# Editing an antibody Fv against a Bacillaceae hemerythrin domain-containing protein

The binder, an antibody Fv, covers a mostly helical surface rich in charged side chains, along with an adjoining acidic loop, on a hemerythrin domain-containing protein from Bacillaceae. No experiment informs this work: all structures and binding effects are computed predictions.

Target sequence: MLFQKCLVDGDKQKALQVIEVAIEHWESRTLKHAEAEEDGLYKDMIEANPDMVTTVIQLTRDHDLMRRIVDNLKNLLQIDEPNQRMISLLDSLVIIDQIQNDDEMNKLLVDREK

Starting Fv: VH: QVQLVQSGAEVKKPGSSVKVSCKASGYTKTNGAIHWVRQAPGQGLEWIGYINRRSGRIEYNQKFKDKATITADESTNTAYMELSSLRSEDTAVYYCARLKYGLDYWGQGTLVTVSS VL: DIQMTQSPSTLSASVGDRVTITCSASSSVSSVHWYQQKPGKAPKLLIYTTSNLQSGVPARFSGSGSGTEFTLTISSLQPDDFATYYCHQNELRGITFGQGTKVEVK

A model of the two together, with the target as the first chain:
Amino acid sequence: MLFQKCLVDGDKQKALQVIEVAIEHWESRTLKHAEAEEDGLYKDMIEANPDMVTTVIQLTRDHDLMRRIVDNLKNLLQIDEPNQRMISLLDSLVIIDQIQNDDEMNKLLVDREK
Amino acid sequence: QVQLVQSGAEVKKPGSSVKVSCKASGYTKTNGAIHWVRQAPGQGLEWIGYINRRSGRIEYNQKFKDKATITADESTNTAYMELSSLRSEDTAVYYCARLKYGLDYWGQGTLVTVSS
Amino acid sequence: DIQMTQSPSTLSASVGDRVTITCSASSSVSSVHWYQQKPGKAPKLLIYTTSNLQSGVPARFSGSGSGTEFTLTISSLQPDDFATYYCHQNELRGITFGQGTKVEVK
């Protein structure tokens, strides 16, 4: 991860730039897409099949976790110097996103099991 | 316990400058954030900028970028905000505040009065 | 900059009333914080990160919302609650307060 490399190298100014760009990418792409799913696709899925309510709640919770982690990163930028906790939060975003994508594929593609 | 103690009230002439201090006590080394907020008489709260005293990151509200200069002295655990080229509309109470998730500790405020 | 618009600007209420104050953001924000201010005093944090009650704040205060719409609710107004309330967003490059809502005796 580029942020971790900057931190190990002691380039704190570069580390700050990298994490700001990372936050912007997460908000403008992944979280914006998540919002669109919640406002559209997930509602359509429940309307079409009410048994999907639990799945939609679980997927939405994963989105909420990512939003909370991004919020924490923004606060840490104001409070602390670049550190290992910021790396852990960025890694958590990647891991949660991967799990969420796997769950969407497995659960949204149930009707494709033939 | 965290306390933020600000310098006393100031009366200034137009065109002059003022430097408001904000001394933190009970502060942990793990929280560097100090925000500055102003409130003109009868008006609401207006964010000026902040300093992260641990990283050196400083951000300003674009409105105040040419008006305010935020600095800090780590040896005295004191943040400063200097206002330049004072005008009558700069008359306000100026607060410093610590950020955690919200602005959880506030200084008592410093009244800056600009009059001829 | 993200503009935060509070509604109403002034609210007349009686002790015991349920009071709701709305904060609308011009674009999505992660969360908002709420403050109470009495004349001559510094603001006091009530709610942080949309819905978390600050230590020492009465349970009659609550917050909710997401995206662009947020609310502060006082379930049963008390005499100590007549004050001005501000919402606050703390985004990376655009920190703003709402214009304030004054809650006054009816």
């Amino acid at each position: 991860m580029l942020f971790q490399k900057c931190l190990v190298d002691g380039d704190k100014q570069k580390a700050l730039q990298v994490i700001e760009v990372a936050i912007e990418h997460w908000e403008s792409r992944t979280l914006k897409h998540a919002e669109a799913e919640e406002d559209g696709l997930y509602k359509d899925m429940i309307e079409a099949n009410p048994d999907m309510v639990t799945t939609v709640i679980q997927l939405t919770r994963d989105h909420d976790l990512m939003r909370r982690i991004v919020d924490n990163l923004k606060n840490l930028l104001q409070i602390d110097e670049p550190n290992q906790r910021m790396i852990s939060l960025l890694d958590s975003l990647v891991i949660i996103d991967q799990i969420q994508n796997d769950d969407e594929m497995n659960k949204l593609l149930v009707d494709r099991e033939k | 316990q965290v306390q933020l103690v600000q310098s006393g009230a100031e009366v200034k002439k137009p065109g002059s400058s003022v430097k408001v201090s904000c001394k933190a006590s009970g502060y942990t080394k793990t929280n560097g954030a100090i925000h500055w907020v102003r409130q003109a008489p009868g008006q609401g709260l207006e964010w000026i900028g902040y300093i992260n005293r641990r990283s050196g990151r400083i951000e300003y509200n674009q409105k105040f970028k040419d008006k305010a200069t935020i600095t800090a002295d780590e040896s005295t655990n004191t943040a400063y905000m200097e206002l330049s080229s004072l005008r009558s509309e700069d008359t306000a109470v100026y607060y410093c505040a610590r950020l955690k998730y919200g602005l959880d500790y506030w200084g008592q405020g410093t009244l800056v009065t600009v009059s001829s | 900059d993200i503009q935060m618009t509070q509604s109403p600007s002034t609210l007349s209420a009686s002790v015991g009333d349920r009071v709701t104050i709305t904060c609308s953001a011009s674009s999505s924000v992660s969360s908002v914080h709420w403050y109470q201010q009495k004349p001559g005093k510094a603001p006091k944090l009530l709610i942080y990160t949309t819905s978390n009650l600050q230590s020492g704040v009465p349970a009659r205060f609550s917050g909710s919302g997401s995206g662009t719409e947020f609310t502060l609710t006082i379930s049963s107004l008390q005499p100590d609650d007549f004050a001005t309330y501000y919402c606050h967003q703390n985004e990376l490059r655009g920190i703003t307060f709402g214009q304030g809502t004054k809650v006054e005796v009816k």

Heavy- and light-chain residues carry the prefixes H: and L:, and target residues have none. Numbering is sequential along each chain and follows no antibody scheme. Initially, the heavy chain meets E20, N75 and the stretch from L77 to E81, while the light chain meets E20, E27, E35, D71, K74 and Q78. Each step is compared with the reference, the best design up to that point.

## Step 1: H:S55T and H:R57Q

In CDR-H2, H:S55 rests against E81 and H:R57 forms a salt bridge with E20. The pair is strongly disfavored by the calculation, and the Fv cannot be placed reliably. Glutamine lacks the charge that complements E20, a plausible cause.

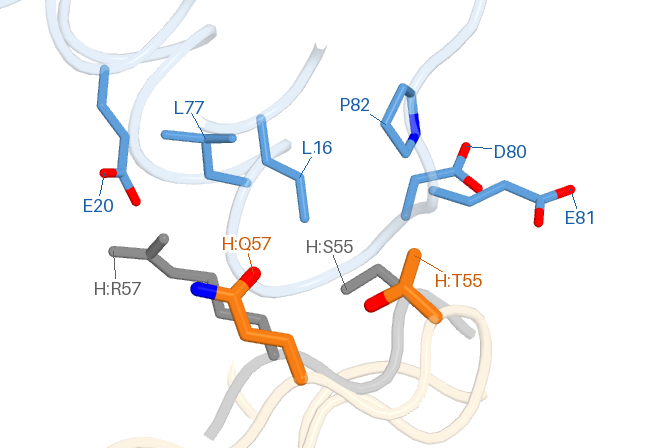
H:S55T and H:R57Q near E20 and E81, with old side chains gray, new ones orange and target residues blue. Dashes in these pictures mark polar contacts in a single prediction; some don't hold up in repeat predictions, and the text doesn't count them.

## Step 2: H:G32N, H:N52Y and H:L99N

H:G32 shares a backbone hydrogen bond with I79, H:N52 hydrogen-bonds to the backbone of L77, Q78 and D80, and H:L99 lies against Q78. The calculation strongly disfavors the set, leaving the binding mode uncertain. A bulky tyrosine probably cannot reproduce the bonds of the compact H:N52 amide, though any of these edits could contribute.

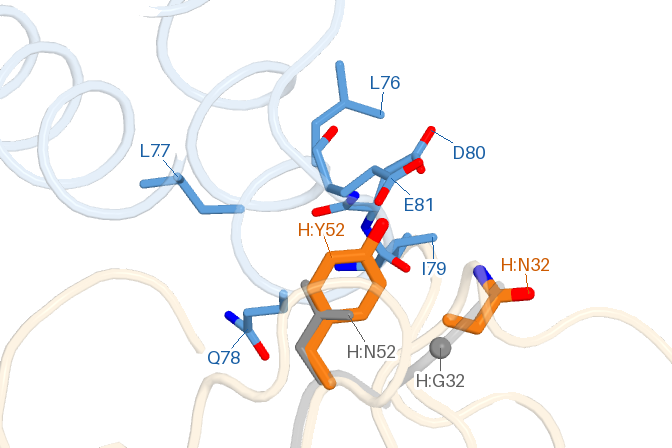
H:N52Y and H:G32N beside target residues L76 to E81.

## Step 3: H:G32D and L:L92T

H:G32 again gives way at I79, along with L:L92, a CDR-L3 residue resting on E20. This variant is heavily disfavored and has no dependable placement. Aspartate may crowd the backbone contact, while threonine offers less nonpolar surface than leucine.

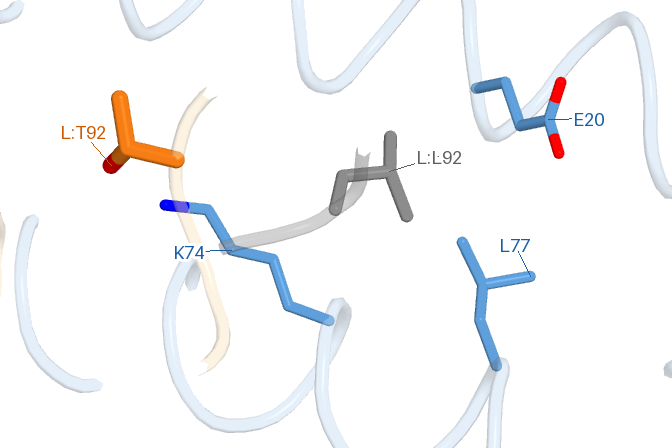
L:L92T near E20, K74 and L77.

## Step 4: H:N31Y, H:Y101E and L:S30D

H:N31 contacts I79, H:Y101 contacts N75, and L:S30 sits against D71 while hydrogen-bonding to K74. Together the edits are strongly disfavored, and the complex is poorly defined. Added negative charge may be unwelcome on this acidic surface, particularly beside D71.

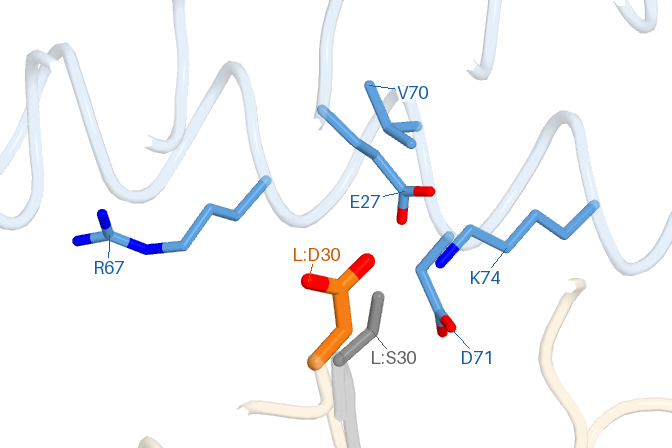
L:S30D among E27, R67, V70, D71 and K74.

## Step 5: H:T30R and H:R57Y

H:T30 has no consistent target partner, whereas H:R57 pairs with E20. The calculation disfavors the change by a wide margin and yields no trustworthy orientation. As in step 1, the charge facing E20 is removed, and an arginine elsewhere apparently does not compensate.

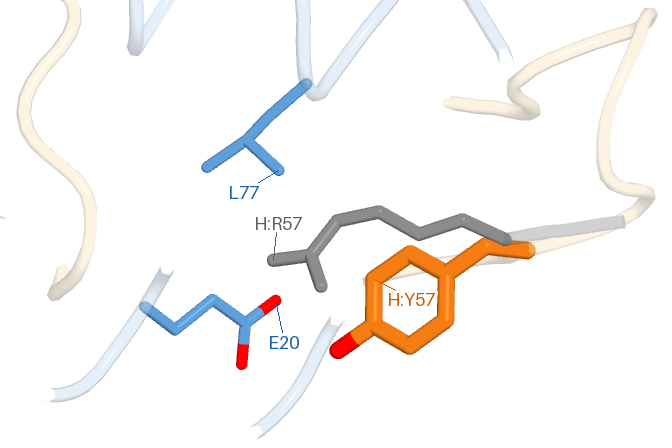
H:R57Y near E20 and L77.

## Step 6: H:G32H, H:L99M and H:K100L

H:G32 bonds to the I79 backbone, H:L99 leans on Q78, and H:K100 only grazes N75 and I79. The combination is strongly disfavored, with the docking unresolved. An imidazole in place of glycine and the loss of the lysine's positive charge are both possible causes.

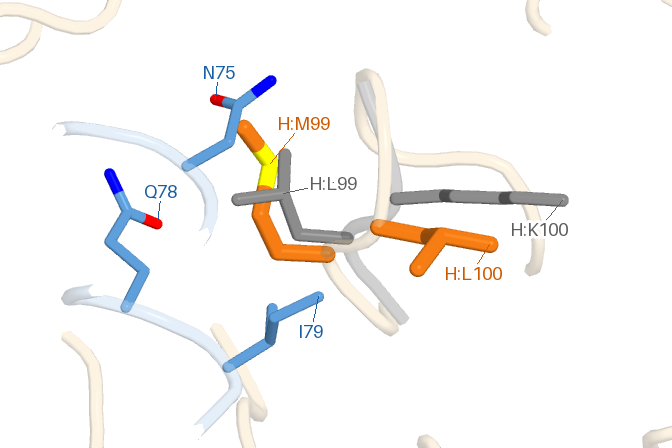
H:L99M and H:K100L beside N75, Q78 and I79.

## Step 7: H:G32N and L:S28T

These edits replace the glycine at I79 and the CDR-L1 serine that hydrogen-bonds to E35. The calculation again disfavors the variant heavily and cannot settle its position. Since threonine retains a hydroxyl, suspicion falls on H:G32N. Every replacement of this glycine has fared poorly, suggesting little room there, although none is tested alone.

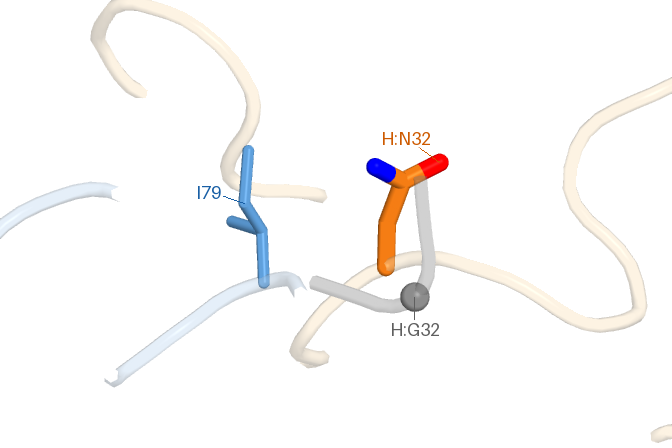
H:G32N next to I79.

## Step 8: H:S55V and L:S30T

H:S55 touches E81, and L:S30 lies against D71 with a hydrogen bond to K74. The pair is favored by the calculation, and both edits enter the reference.

H:V55 keeps the E81 contact, adds packing against K12 and L16, and makes a backbone hydrogen bond to Q13. Neighboring H:R54 now also rests on E81, and L:T30 hydrogen-bonds to D71. Valine probably suits the nonpolar surface of L16 and the K12 stem, while threonine keeps a hydroxyl for the carboxylate. Their separate contributions are unknown.

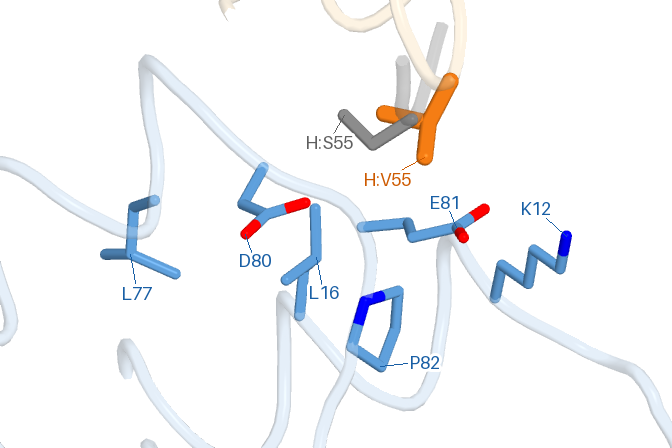
H:S55V among K12, L16, D80 and E81.

## Step 9: H:V55S and H:Y101N

H:V55 spans K12, L16 and E81, while H:Y101 in CDR-H3 now only brushes N75. The calculation strongly disfavors this variant. The restored serine merely skims E20, H:N101 finds no steady partner, and H:R54 loses its packing and salt bridge with E81. Valine may therefore help seat CDR-H2 against the target.

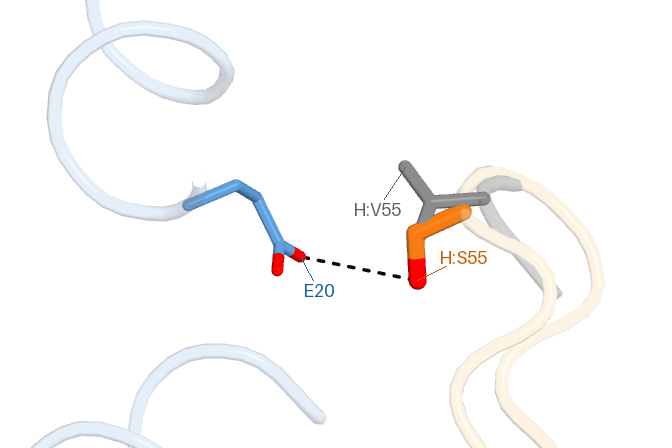
H:V55S near E20, with the old binder laid onto the new pose.

## Step 10: H:L99W, H:Y101N and L:L92V

In the reference, H:L99 lies against N75 and Q78, H:Y101 grazes N75, and L:L92 contacts I23 and K74. The calculation favors the set, and all three edits are carried forward.

H:W99 keeps the Q78 packing and hydrogen-bonds to N75, as does the backbone of H:N101. L:V92 nestles among E20, I23, E24, E27 and K74, with a backbone hydrogen bond to E27. H:R57 gains contact with L16, L:T30 with V70 and L:T49 with D71. Lost are the H:G32 bond to I79, the L:T30 packing on D71 and a salt bridge between L:R93 and E24.

Tryptophan combines a broad face with a hydrogen-bond donor, and the shorter valine may let CDR-L3 sit closer, but no edit can be credited alone. H:Y101N also appears in step 9, so it is at least tolerated in this new setting.

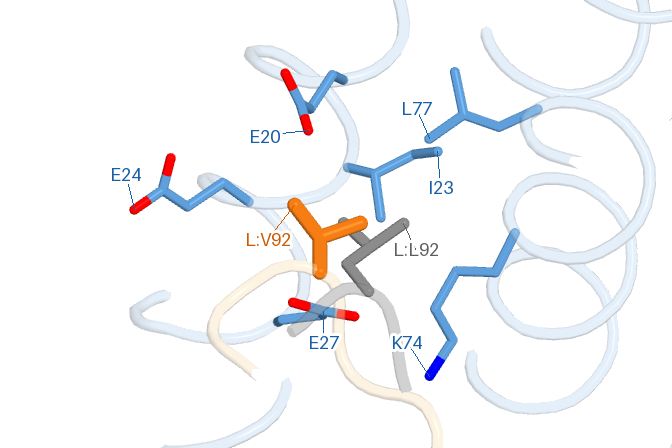
L:L92V among E20, I23, E24, E27 and K74.

## Step 11: L:E91G and L:I95S

L:E91 forms a salt bridge with K74 while lying against the like-charged E27, and L:I95 lightly touches Q78. The pair is disfavored by the calculation. Glycine scarcely reaches K74, and serine has no steady contact. L:V92 loses its bond to E27, and L:R93 switches its salt bridge from E27 to E24. These losses may outweigh any relief from repulsion.

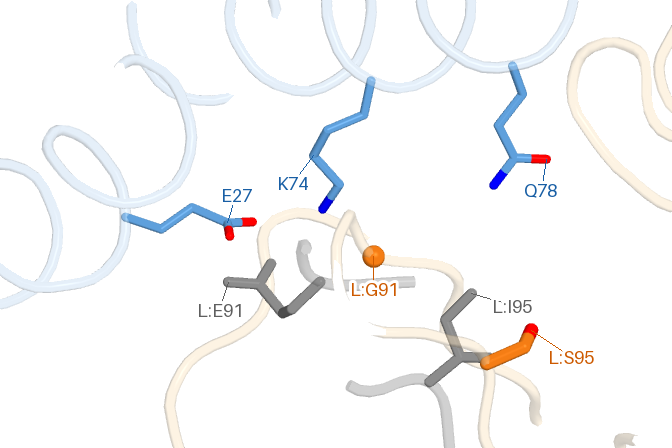
L:E91G and L:I95S near E27, K74 and Q78.

## Step 12: H:E59Y and L:S28R

H:E59 sits close to the like-charged E20, and L:S28 is now in only faint contact with E35. The calculation strongly disfavors the edits. Yet H:Y59 packs against and hydrogen-bonds to E20, and L:R28 forms a salt bridge with E35. L:R93 loses its salt bridge with E27, but the contacts do not explain so large a decline.

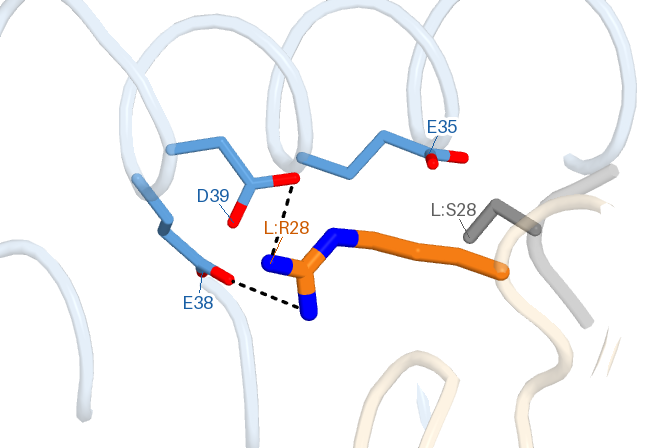
L:S28R near E35, E38 and D39.

## Step 13: H:Y50D and L:E91D

H:Y50 lies against Q78, and L:E91 pairs with K74. This variant is heavily disfavored, and its placement is unreliable. Aspartate removes the aromatic surface beside Q78, and at L:91 it may be too short to reach K74 well while remaining near E27.

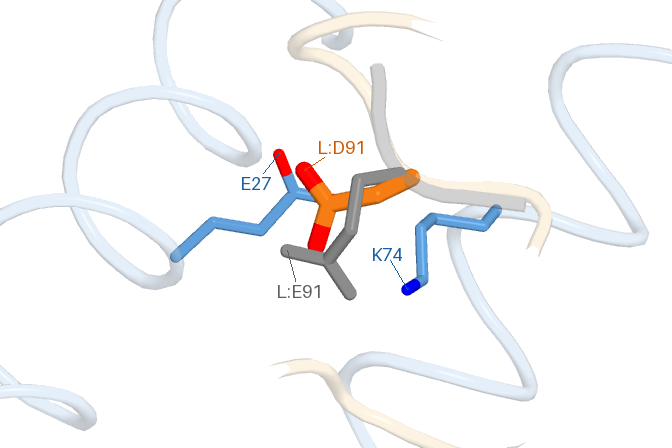
L:E91D near E27 and K74.

## Step 14: L:T30K and L:E91Y

L:T30 contacts R67 and V70 and hydrogen-bonds to D71 and K74, the salt-bridge partner of L:E91. The calculation strongly disfavors the pair and produces no credible binding mode. Placing lysine near R67 and K74 while removing a countercharge probably upsets the local charge balance.

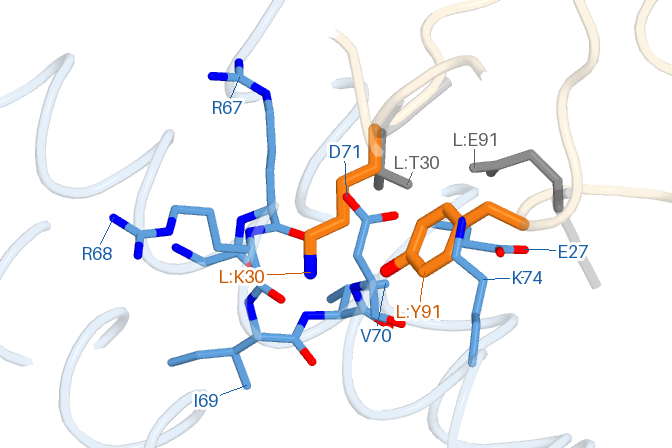
L:E91Y and L:T30K near E27, R67, V70, D71 and K74.

## Step 15: L:N90F and L:I95S

L:N90 hydrogen-bonds to Q78, which L:I95 just brushes. The result is strongly disfavored by the calculation. L:F90 packs against Q78 and makes a backbone hydrogen bond to K74, while L:S95 has no lasting contact. H:A33, H:H35 and H:Y50 all lose their hold on Q78, suggesting that the ring disrupts a site shared by both chains.

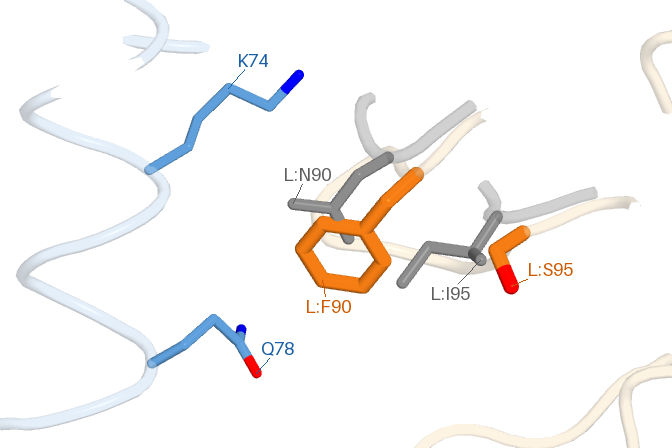
L:N90F and L:I95S near K74 and Q78.

## The resulting design

The best design is the step 10 reference, carrying H:S55V, H:L99W, H:Y101N, L:S30T and L:L92V. The calculation strongly favors it over the start, and its modelled interface is moderately confident.

Final Fv: VH: QVQLVQSGAEVKKPGSSVKVSCKASGYTKTNGAIHWVRQAPGQGLEWIGYINRRVGRIEYNQKFKDKATITADESTNTAYMELSSLRSEDTAVYYCARWKNGLDYWGQGTLVTVSS VL: DIQMTQSPSTLSASVGDRVTITCSASSSVTSVHWYQQKPGKAPKLLIYTTSNLQSGVPARFSGSGSGTEFTLTISSLQPDDFATYYCHQNEVRGITFGQGTKVEVK

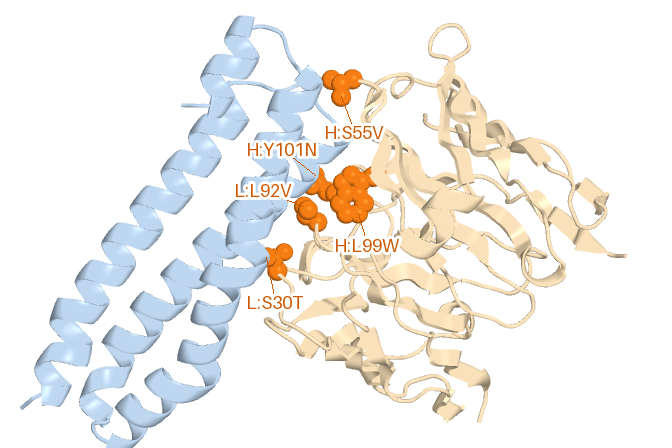
The final complex, with the target pale blue, the binder pale orange and side chains that differ from the start as orange spheres.

## What the predictions favor on this target

Because edits always come in groups, preferences at single positions are inferences. The predictions favor enclosing Q78 with hydrogen-bonding partners at H:H35 and L:N90 and packing from H:A33, H:Y50 and H:W99. H:W99 and the H:N101 backbone also engage N75, and the small amide of H:N52 holds the target backbone nearby.

They favor arginines at H:54 for D80 and E81, at H:57 for E20 and at L:93 for E27, along with glutamate at L:91 for K74. Compact valines suit H:55, beside K12 and L16, and L:92, beside I23. A small, neutral hydroxyl side chain suits L:30, between D71 and K74.

The changes to avoid are replacing H:G32, removing those charge partners, charging L:30, and putting aromatic bulk at H:52 or L:90. An added salt bridge or a relieved like-charge contact does not by itself ensure better predicted binding.